# A nanobody against the iron-sulfur cluster assembly protein CyaY

Target, CyaY from Burkholderiales: MTDLEFLNLAELLLRHVEASCDRFNDETDADIDAQRAGGMVTLSFANGSQIVLNQQKPLHEMWLAAKSGGYHFKWQEGAWTDTKGQGEMLQILSREASAQSGLSLAF

Starting binder, a nanobody (VHH) of 114 residues: QVQLVETGGGLVQPGGSLRLSCTASGFTSSIKFMTWYRQAPGKQRELVAVIYVKTNLANYTDSVRGRFTISRDNTKNMVYLQMNSLKPEDTAVYYCNVTNSGSWGQGTQVTVSS

Computed backbone of the complex, before any changes:
């Protein structure tokens, strides 16, 4: 995987996350504040908790920090897959955001 | 098991167009994103395009940006690749993939030659 391929995939993922939060705010009472800073998106929930997603270009990884802990993902076989085998990135993000919002959210 | 079937490849002259189709079946969970890859003779498989299902956000490798368009059918589990202004360097076997499938189809051959 080249740096350019990584950055394109990472940028697309971060845009998808931002757009999904807009959709949740339109369709539910989630009221998620998504703030973008370059290669990082911070989700702030009504209960004051956060989820942070950021790119790690030197490793070609996407990192996710949630209330439950931290996760690292590599692009493998068409998916952002947790390096410890805990699942696919959007699955994990959906689980953590649902827990922190108290709603059923699917990214 | 997820099954992926790519169709629509063929022989075309430089500057021509082709539309590839991919049908995905046998999945047990919702598809979150779909991709197109290609593999030219003697080269590694490379990403061409990706689309996220729920947002319809798409991106492309630089060599095809502005010429290729990934899209999907909202009522079917199908993804398309519209390929315009084809060049000899686009000659490859094209493959689709879906979220966490772990599988590849046989692909569809695209040959751009005068």
């Amino acid at each position: 995987m080249t740096d350019l391929e990584f950055l394109n995939l990472a940028e697309l993922l971060l845009r998808h996350v931002e757009a999904s939060c807009d959709r949740f705010n339109d369709e539910t009472d989630a009221d998620i504040d998504a703030q973008r800073a370059g290669g990082m998106v911070t989700l702030s929930f009504a209960n004051g908790s956060q989820i942070v997603l950021n790119q790690q270009k030197p490793l070609h990884e996407m990192w996710l920090a949630a209330k439950s802990g931290g996760y690292h993902f590599k692009w493998q076989e068409g998916a952002w897959t947790d390096t410890k085998g805990q699942g696919e990135m959007l699955q994990i993000l959906s689980r953590e955001a649902s827990a922190q919002s108290g709603l059923s959210l699917a990214f | 098991q997820v099954q992926l079937v790519e169709t629509g490849g063929g022989l075309v002259q430089p500057g021509g167009s082709l539309r590839l189709s991919c049908t995905a079946s046998g999945f047990t969970s919702s598809i979150k994103f779909m991709t197109w890859y290609r593999q030219a003779p003697g080269k590694q498989r490379e990403l061409v395009a990706v689309i996220y299902v729920k947002t319809n956000l798409a991106n492309y490798t630089d060599s095809v940006r502005g010429r290729f368009t990934i899209s999907r059918d909202n009522t079917k589990n199908m993804v398309y690749l519209q390929m315009n202004s084809l060049k000899p360097e686009d000659t490859a076997v094209y493959y689709c993939n879906v979220t966490n499938s772990g599988s590849w189809g046989q692909g569809t051959q695209v040959t751009v030659s005068s």

## The site

The site spanned two kinds of target surface. A helix presented the leucines L9, L12 and L13, followed by R15, H16, A19 and R23. Beside it lay a strand and turn running from W75 to W80, with E88, L90 and Q91 nearby. The binder's CDR2 lay along the helix, while CDR1, CDR3 and framework residue Y37 met the neighboring surface.

All structures and binding outcomes here were computed, and none was measured. Each trial was made on the working design, the best so far, and compared with it. Edits name binder residues, numbered sequentially along the chain rather than by an antibody scheme.

## The CDR1 and CDR2 face

Trial 1 combined F33M+Y52K+G102N. F33 had rested on target W75, G78 and A79, Y52 had lain against target L12, L13, H16 and L90, and G102 had made no steady contact. In the model, these edits appeared to leave the binder far worse at binding, with no reliable placement on the target. A lysine charge among leucines was a plausible cause, although the edits could not be separated.

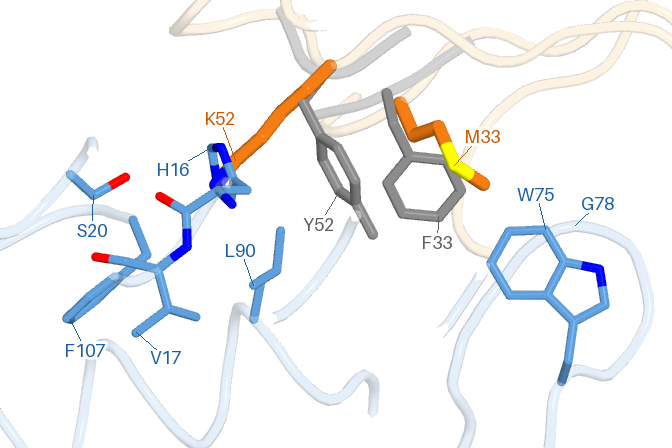
Y52K and F33M laid onto the earlier pose near target H16, W75 and L90, with old side chains gray, new ones orange and target residues blue. Dashes in these pictures mark polar contacts in a single prediction; the text follows the consensus of the predictions, so the two can differ.

Trial 2 made T35W+K54A+T55H. T35 had touched target W75, K54 had leaned on target R23, and T55 had hydrogen-bonded to target H16 while touching A19. Introducing the edits sharply decreased predicted affinity, and the binder's position became uncertain. Both threonines had given way to rings, and either site may have lacked room.

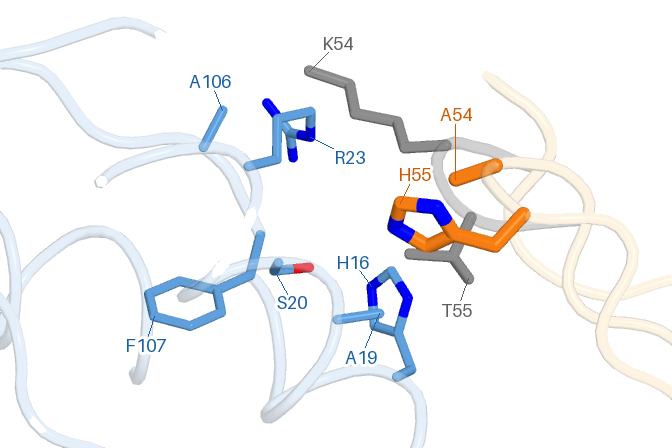
T55H and K54A beside target H16, A19 and R23.

Trial 3 made Y52Q alone, replacing the ring that lay against target L12, L13, H16 and L90. When it was modeled, the complex was greatly destabilized and had no dependable arrangement. Glutamine's polar amide was probably a poor partner for this largely hydrophobic pocket.

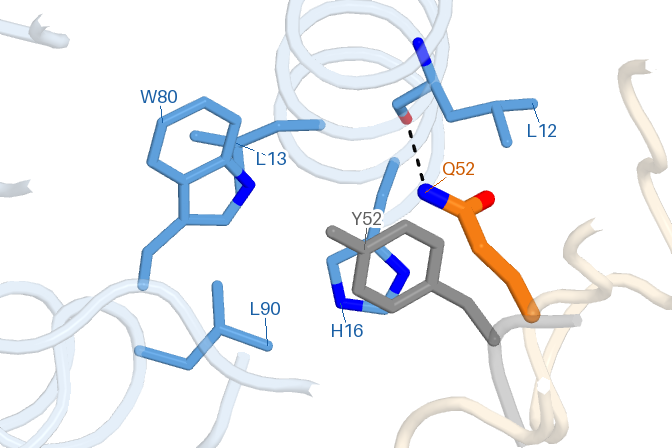
Y52Q among target L12, L13, H16 and L90.

Trial 4 joined F33Y+L57W+N97G. F33 had covered target W75, G78 and A79, L57 had lain on target R15 and H16, and N97 had grazed target E77. With the binder so modified, predicted affinity fell steeply, and no convincing bound structure emerged. Crowding by the larger side chains was possible, but no single edit could be blamed.

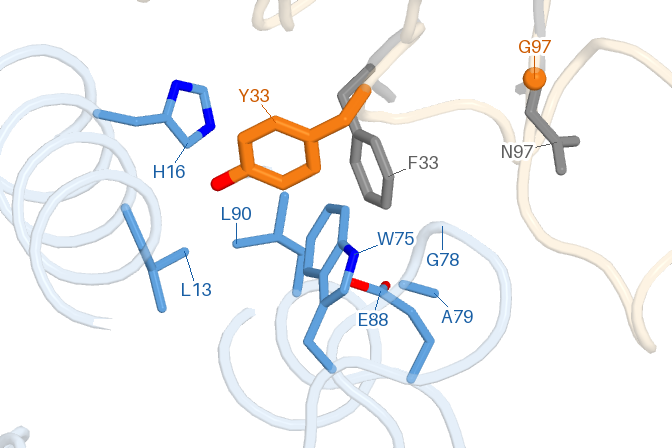
F33Y and N97G laid onto the earlier pose near target W75, G78 and A79.

Trial 5 made V50Y+Y52T+T55L along CDR2. V50 had touched target L12, Y52 had occupied the leucine pocket, and T55 had hydrogen-bonded to target H16. The model suggested a much poorer binder, which it could not place reliably. The edits added bulk at 50, shortened the pocket residue and removed a hydroxyl at 55, any of which might have spoiled the fit to the helix.

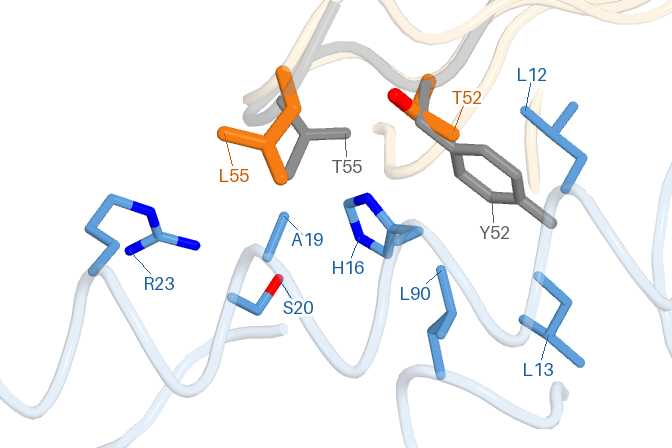
Y52T and T55L along target L12, L13, H16 and A19.

## The rim at E88 and the pocket beside L90

Trial 6 made K54G+T99N+N100G. K54 had touched target R23, while T99 and N100 in CDR3 had both rested on target E88. Introducing these edits increased predicted affinity, and the variant became the working design.

The new residues made only glancing contacts: G54 with target R23, N99 with A79, and G100 with E77, G78 and A79. Binder F33 shifted from target W75 to E88, and binder Y37 traded its hydrogen bond to W75 for one to the G78 backbone. Removing a positive charge beside R23 may have helped, as may trimming CDR3 near the turn, but neither effect was isolated.

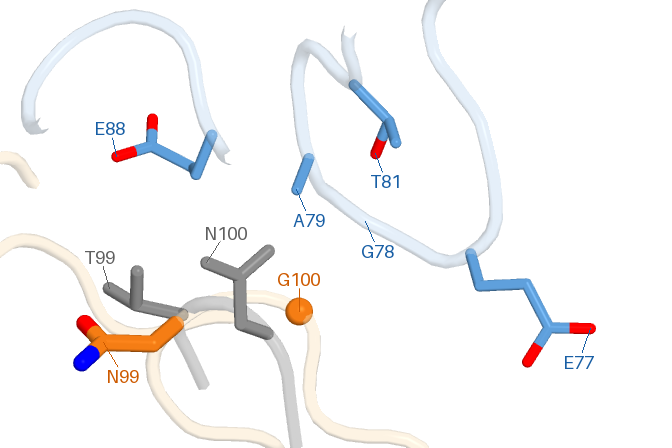
N100G and T99N near target E77, G78, A79 and E88.

Trial 7 made Y52F, removing only the hydroxyl from the ring that met target L12, L13, H16 and L90. The modeled complex was strongly destabilized. F52 touched the same residues, so the contacts did not explain the loss. Hydrophobic character alone was evidently not enough for this pocket.

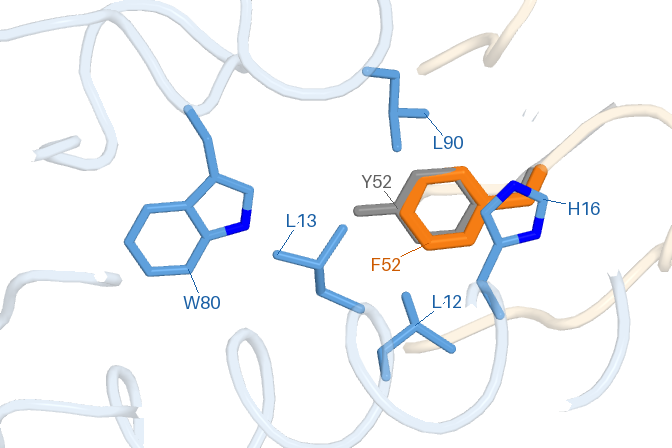
Y52F among target L12, L13, H16 and L90.

Trial 8 made K32R in CDR1, where the lysine had lain against target L90 and Q91. Predicted affinity rose, and the edit joined the working design. R32 kept both contacts and added a salt bridge to target E88, while binder Y37 came to rest on target E77. Arginine's longer reach and broad guanidinium group probably let it engage a carboxylate that lysine had missed.

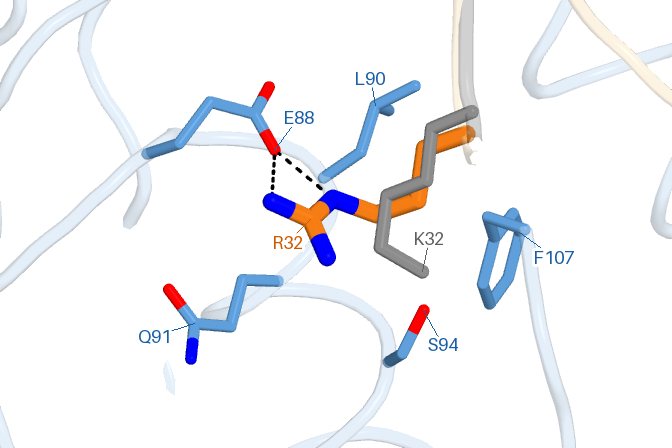
K32R beside target E88, L90 and Q91.

Trial 9 combined R32Q+F33W+N99R. R32 had paired with target E88 and touched L90 and Q91, F33 had rested on target A79 and E88, and N99 had brushed E88. In the model, the edits left the binder far worse at binding.

Q32 retained only target L90. W33 added L90 and a hydrogen bond to the G78 backbone, R99 skimmed A79 and Q91, and binder Y37 lost its hold on target E77. The missing salt bridge was a likely contributor, and the arginine at 99 did not replace it.

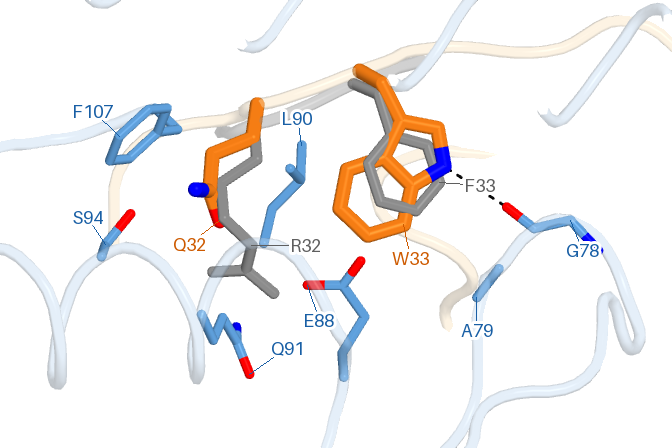
F33W and R32Q near target G78, E88 and L90.

## The helix at H16 and its flanks

Trial 10 made V53L+T55G+G100Y. V53 had grazed target H16, T55 had hydrogen-bonded to it, and G100 had sat lightly against target E77 and A79. Introducing the edits greatly decreased predicted affinity and left the binding position unresolved. Glycine could not supply threonine's side-chain hydrogen bond, and tyrosine may have crowded the turn.

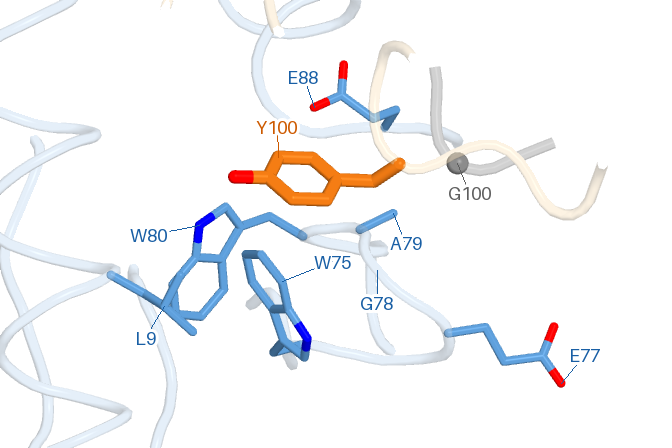
G100Y near target E77, G78 and A79.

Trial 11 joined R32Y+F33M+N59K. R32 had formed the salt bridge to target E88, F33 had touched target A79 and E88, and N59 had hydrogen-bonded to the target N8 backbone and touched L12. When modeled, the complex was severely destabilized, with no trustworthy geometry. Polar anchors on both sides of the site had been replaced together, which may have been the cause.

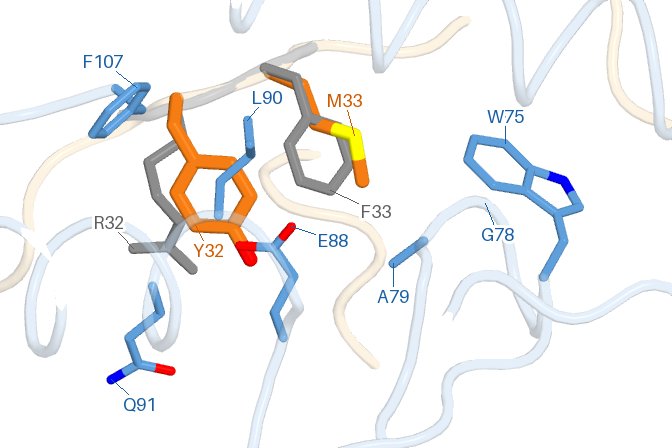
R32Y and F33M laid onto the earlier pose near target A79, E88 and L90.

Trial 12 made T55H alone, at the threonine that hydrogen-bonded to target H16 and packed against H16 and A19. Predicted affinity fell sharply. H55 kept only A19. Histidine can form hydrogen bonds, but its ring probably could not put a nitrogen where the compact threonine had held its hydroxyl.

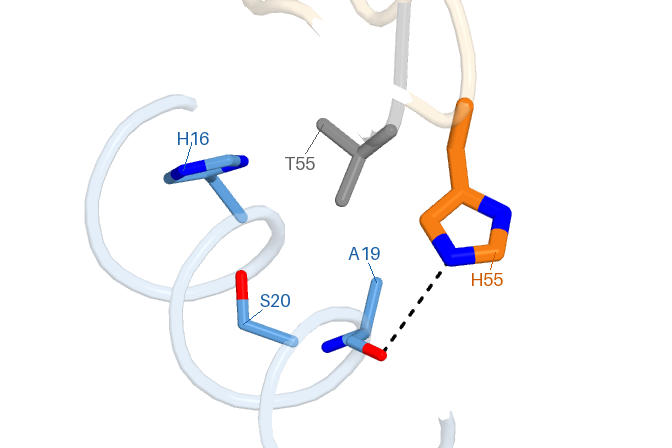
T55H beside target H16, A19 and S20.

Trial 13 made Y52M, again in the pocket formed by target L12, L13, H16 and L90. In the model, the binder appeared about as good at binding as before, and Y52 was retained. M52 kept the pocket contacts, while binder L47 and V50 gained contacts with target L9 and L12, respectively. Neither a ring nor a hydroxyl was therefore indispensable. A flexible nonpolar chain may have adapted to the pocket in a way phenylalanine could not.

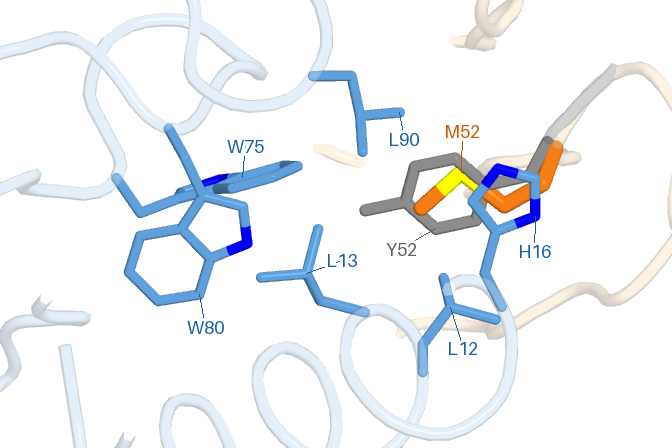
Y52M among target L12, L13, H16 and L90.

Trial 14 made L57M, where leucine had lain across target R15 and H16. Introducing it decreased predicted affinity, though less drastically than the earlier losses. M57 had the same neighbors, so the contacts offered no explanation. The branched, less flexible leucine may simply have fitted this surface better.

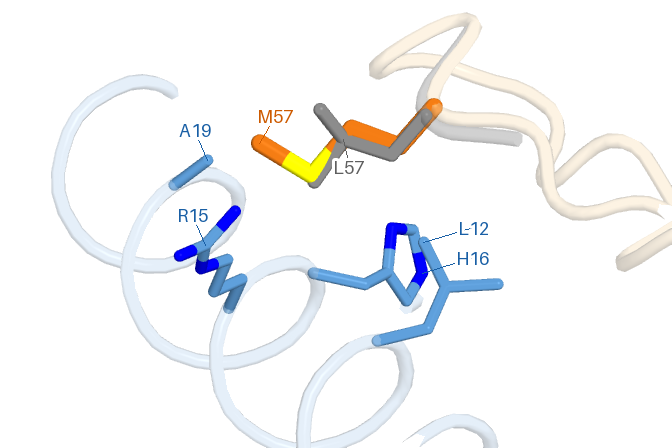
L57M against target R15 and H16.

## The turn at G78 and the helix edge

Trial 15 made R32F+M34T+G100N. R32 had engaged target E88, L90 and Q91, M34 had made no steady contact, and G100 had skimmed target E77 and A79. The modeled complex was greatly destabilized.

F32 spread over target L90, Q91, S94, A106 and F107 but gave up the salt bridge. N100 rested on target A79, and T34 stayed clear of the target. Binder L47 and L57 picked up contacts, but Y37 lost target G78, and binder D62 approached the like-charged target E5. Broader packing apparently did not make up for poorer polar pairing, and changing the normally inward-facing M34 may also have disturbed CDR1.

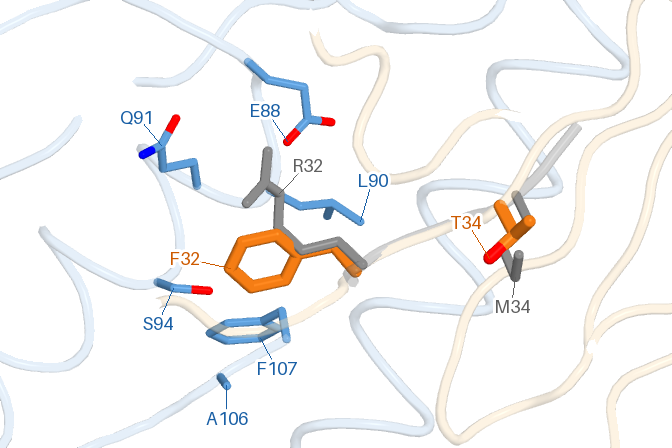
R32F and M34T near target E88, L90, Q91 and F107.

Trial 16 made F33R, where the ring had rested on target A79 and E88. Predicted affinity held roughly steady, and the edit was not carried forward.

R33 touched target W75 and A79, hydrogen-bonded to the G78 backbone and formed a salt bridge with E88. Binder Y37 swapped a hydrogen bond to the target E77 backbone for one to W75, and binder L47 and V50 gained leucine contacts. The cost of desolvating and ordering a long charged side chain may have offset these gains.

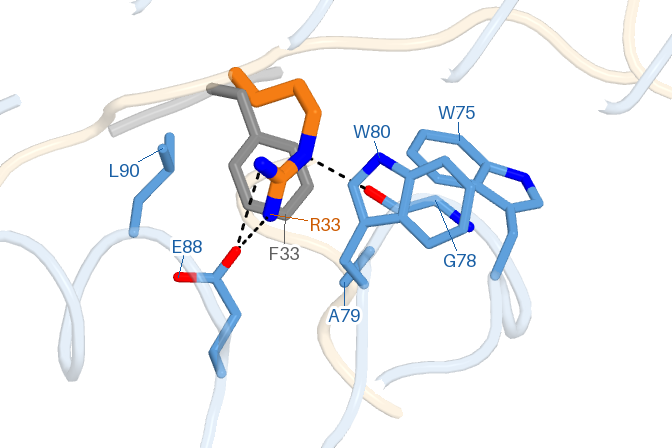
F33R beside target W75, G78, A79 and E88.

Trial 17 combined R32K+T35E+V53A. R32 had paired with target E88, while T35 and V53 had lightly touched target G78 and H16, respectively. The model indicated far weaker binding and placed the binder differently. K32 now only brushed target M40, and neither E35 nor A53 had a steady partner. Reversing the gain of trial 8 probably contributed, as might placing a negative charge near the acidic turn.

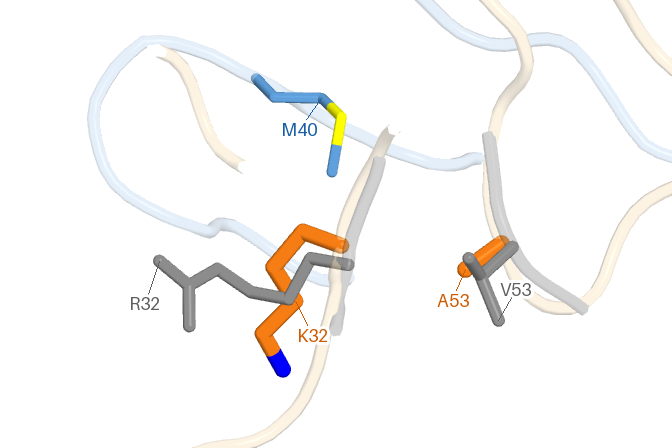
R32K and V53A, with the old binder laid onto the new pose near target M40.

Trial 18 made T55L alone, replacing the threonine that hydrogen-bonded to target H16 and touched A19. Introducing it greatly decreased predicted affinity. Like histidine, leucine kept A19 but lost H16 altogether. Since a polar and a nonpolar replacement had the same effect, the position seemed to need threonine's small size, its well-placed hydroxyl, or both.

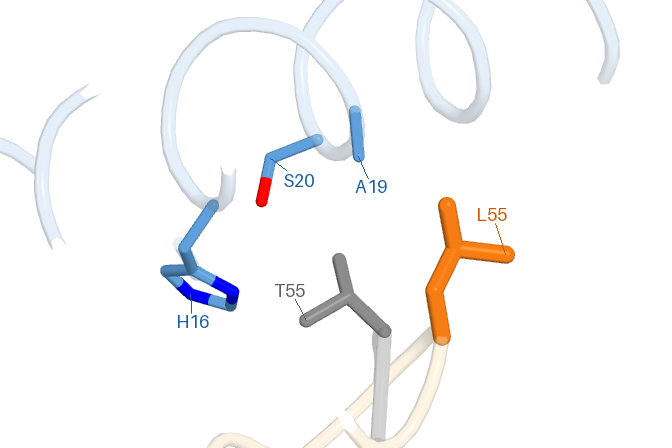
T55L beside target H16, A19 and S20.

Trial 19 made F33V, at the ring lying on target A79 and E88. When it was modeled, the complex was stabilized, and the edit entered the working design.

V33 itself only grazed target G78 and A79. However, binder T35 now packed against target W75 and G78, and binder Y37 exchanged its hydrogen bond to the E77 backbone for one to W75. The smaller side chain probably let its neighbors settle closer to the target. Arginine had also restored the bond to W75, but without an overall gain, which suggested that compactness mattered here.

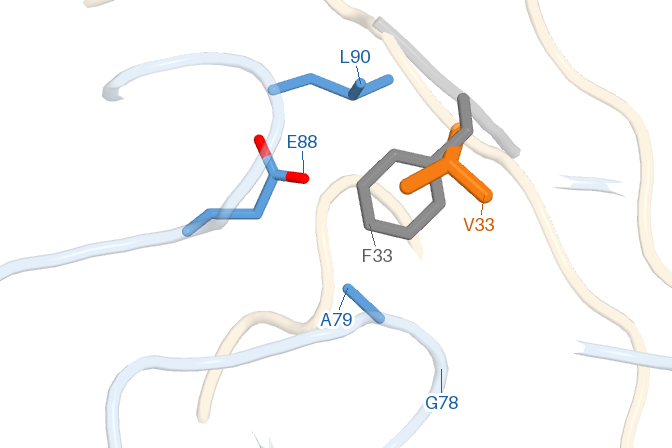
F33V near target G78, A79 and E88.

## The assembled interface

The best design carried K32R+F33V+K54G+T99N+N100G. It was predicted to bind far better than the starting nanobody, and its interface was modeled with confidence.

Final binder: QVQLVETGGGLVQPGGSLRLSCTASGFTSSIRVMTWYRQAPGKQRELVAVIYVGTNLANYTDSVRGRFTISRDNTKNMVYLQMNSLKPEDTAVYYCNVNGSGSWGQGTQVTVSS

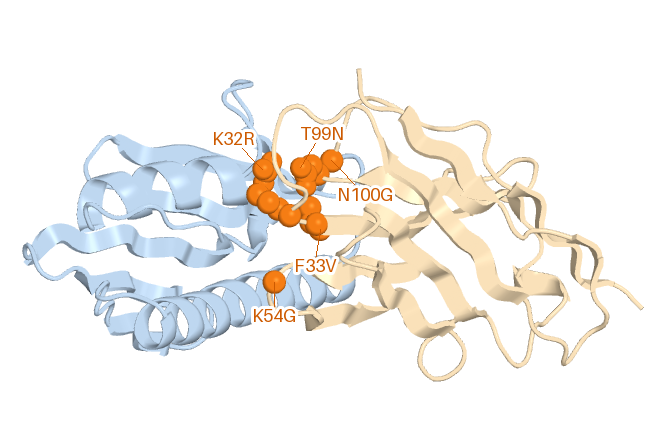
The whole final complex, with the target pale blue, the binder pale orange and side chains that differ from the start as orange spheres.

## What the target wanted from a binder

Along the helix, the predictions favored keeping the original CDR2 core. Binder Y52 filled the pocket of target L12, L13, H16 and L90, and methionine was the only comparable substitute tried. T55 supplied a compact hydrogen-bonding partner for target H16, and leucine was preferred to methionine at 57, over target R15 and H16. Binder L47, V50 and N59 covered target L9 and L12, although their individual contributions were never isolated.

Across the strand and turn, the predictions favored arginine at 32, paired with target E88 and resting on L90 and Q91, beside a small valine at 33. In that arrangement, binder T35, Y37, L47 and V50 gathered around target W75. Binder Y37 hydrogen-bonded to W75 and the G78 backbone, while binder N97 and W104 hydrogen-bonded to target E77. Glycines at 54 and 100 and asparagine at 99 were favored only as a group.

The predictions argued against glutamine or phenylalanine at 52, larger side chains at 55, and combinations that gave up arginine at 32 or added bulk at 100. Extra contacts were no guarantee of better predicted binding: the design gained from a well-placed charge, and from making room for neighboring residues to fit.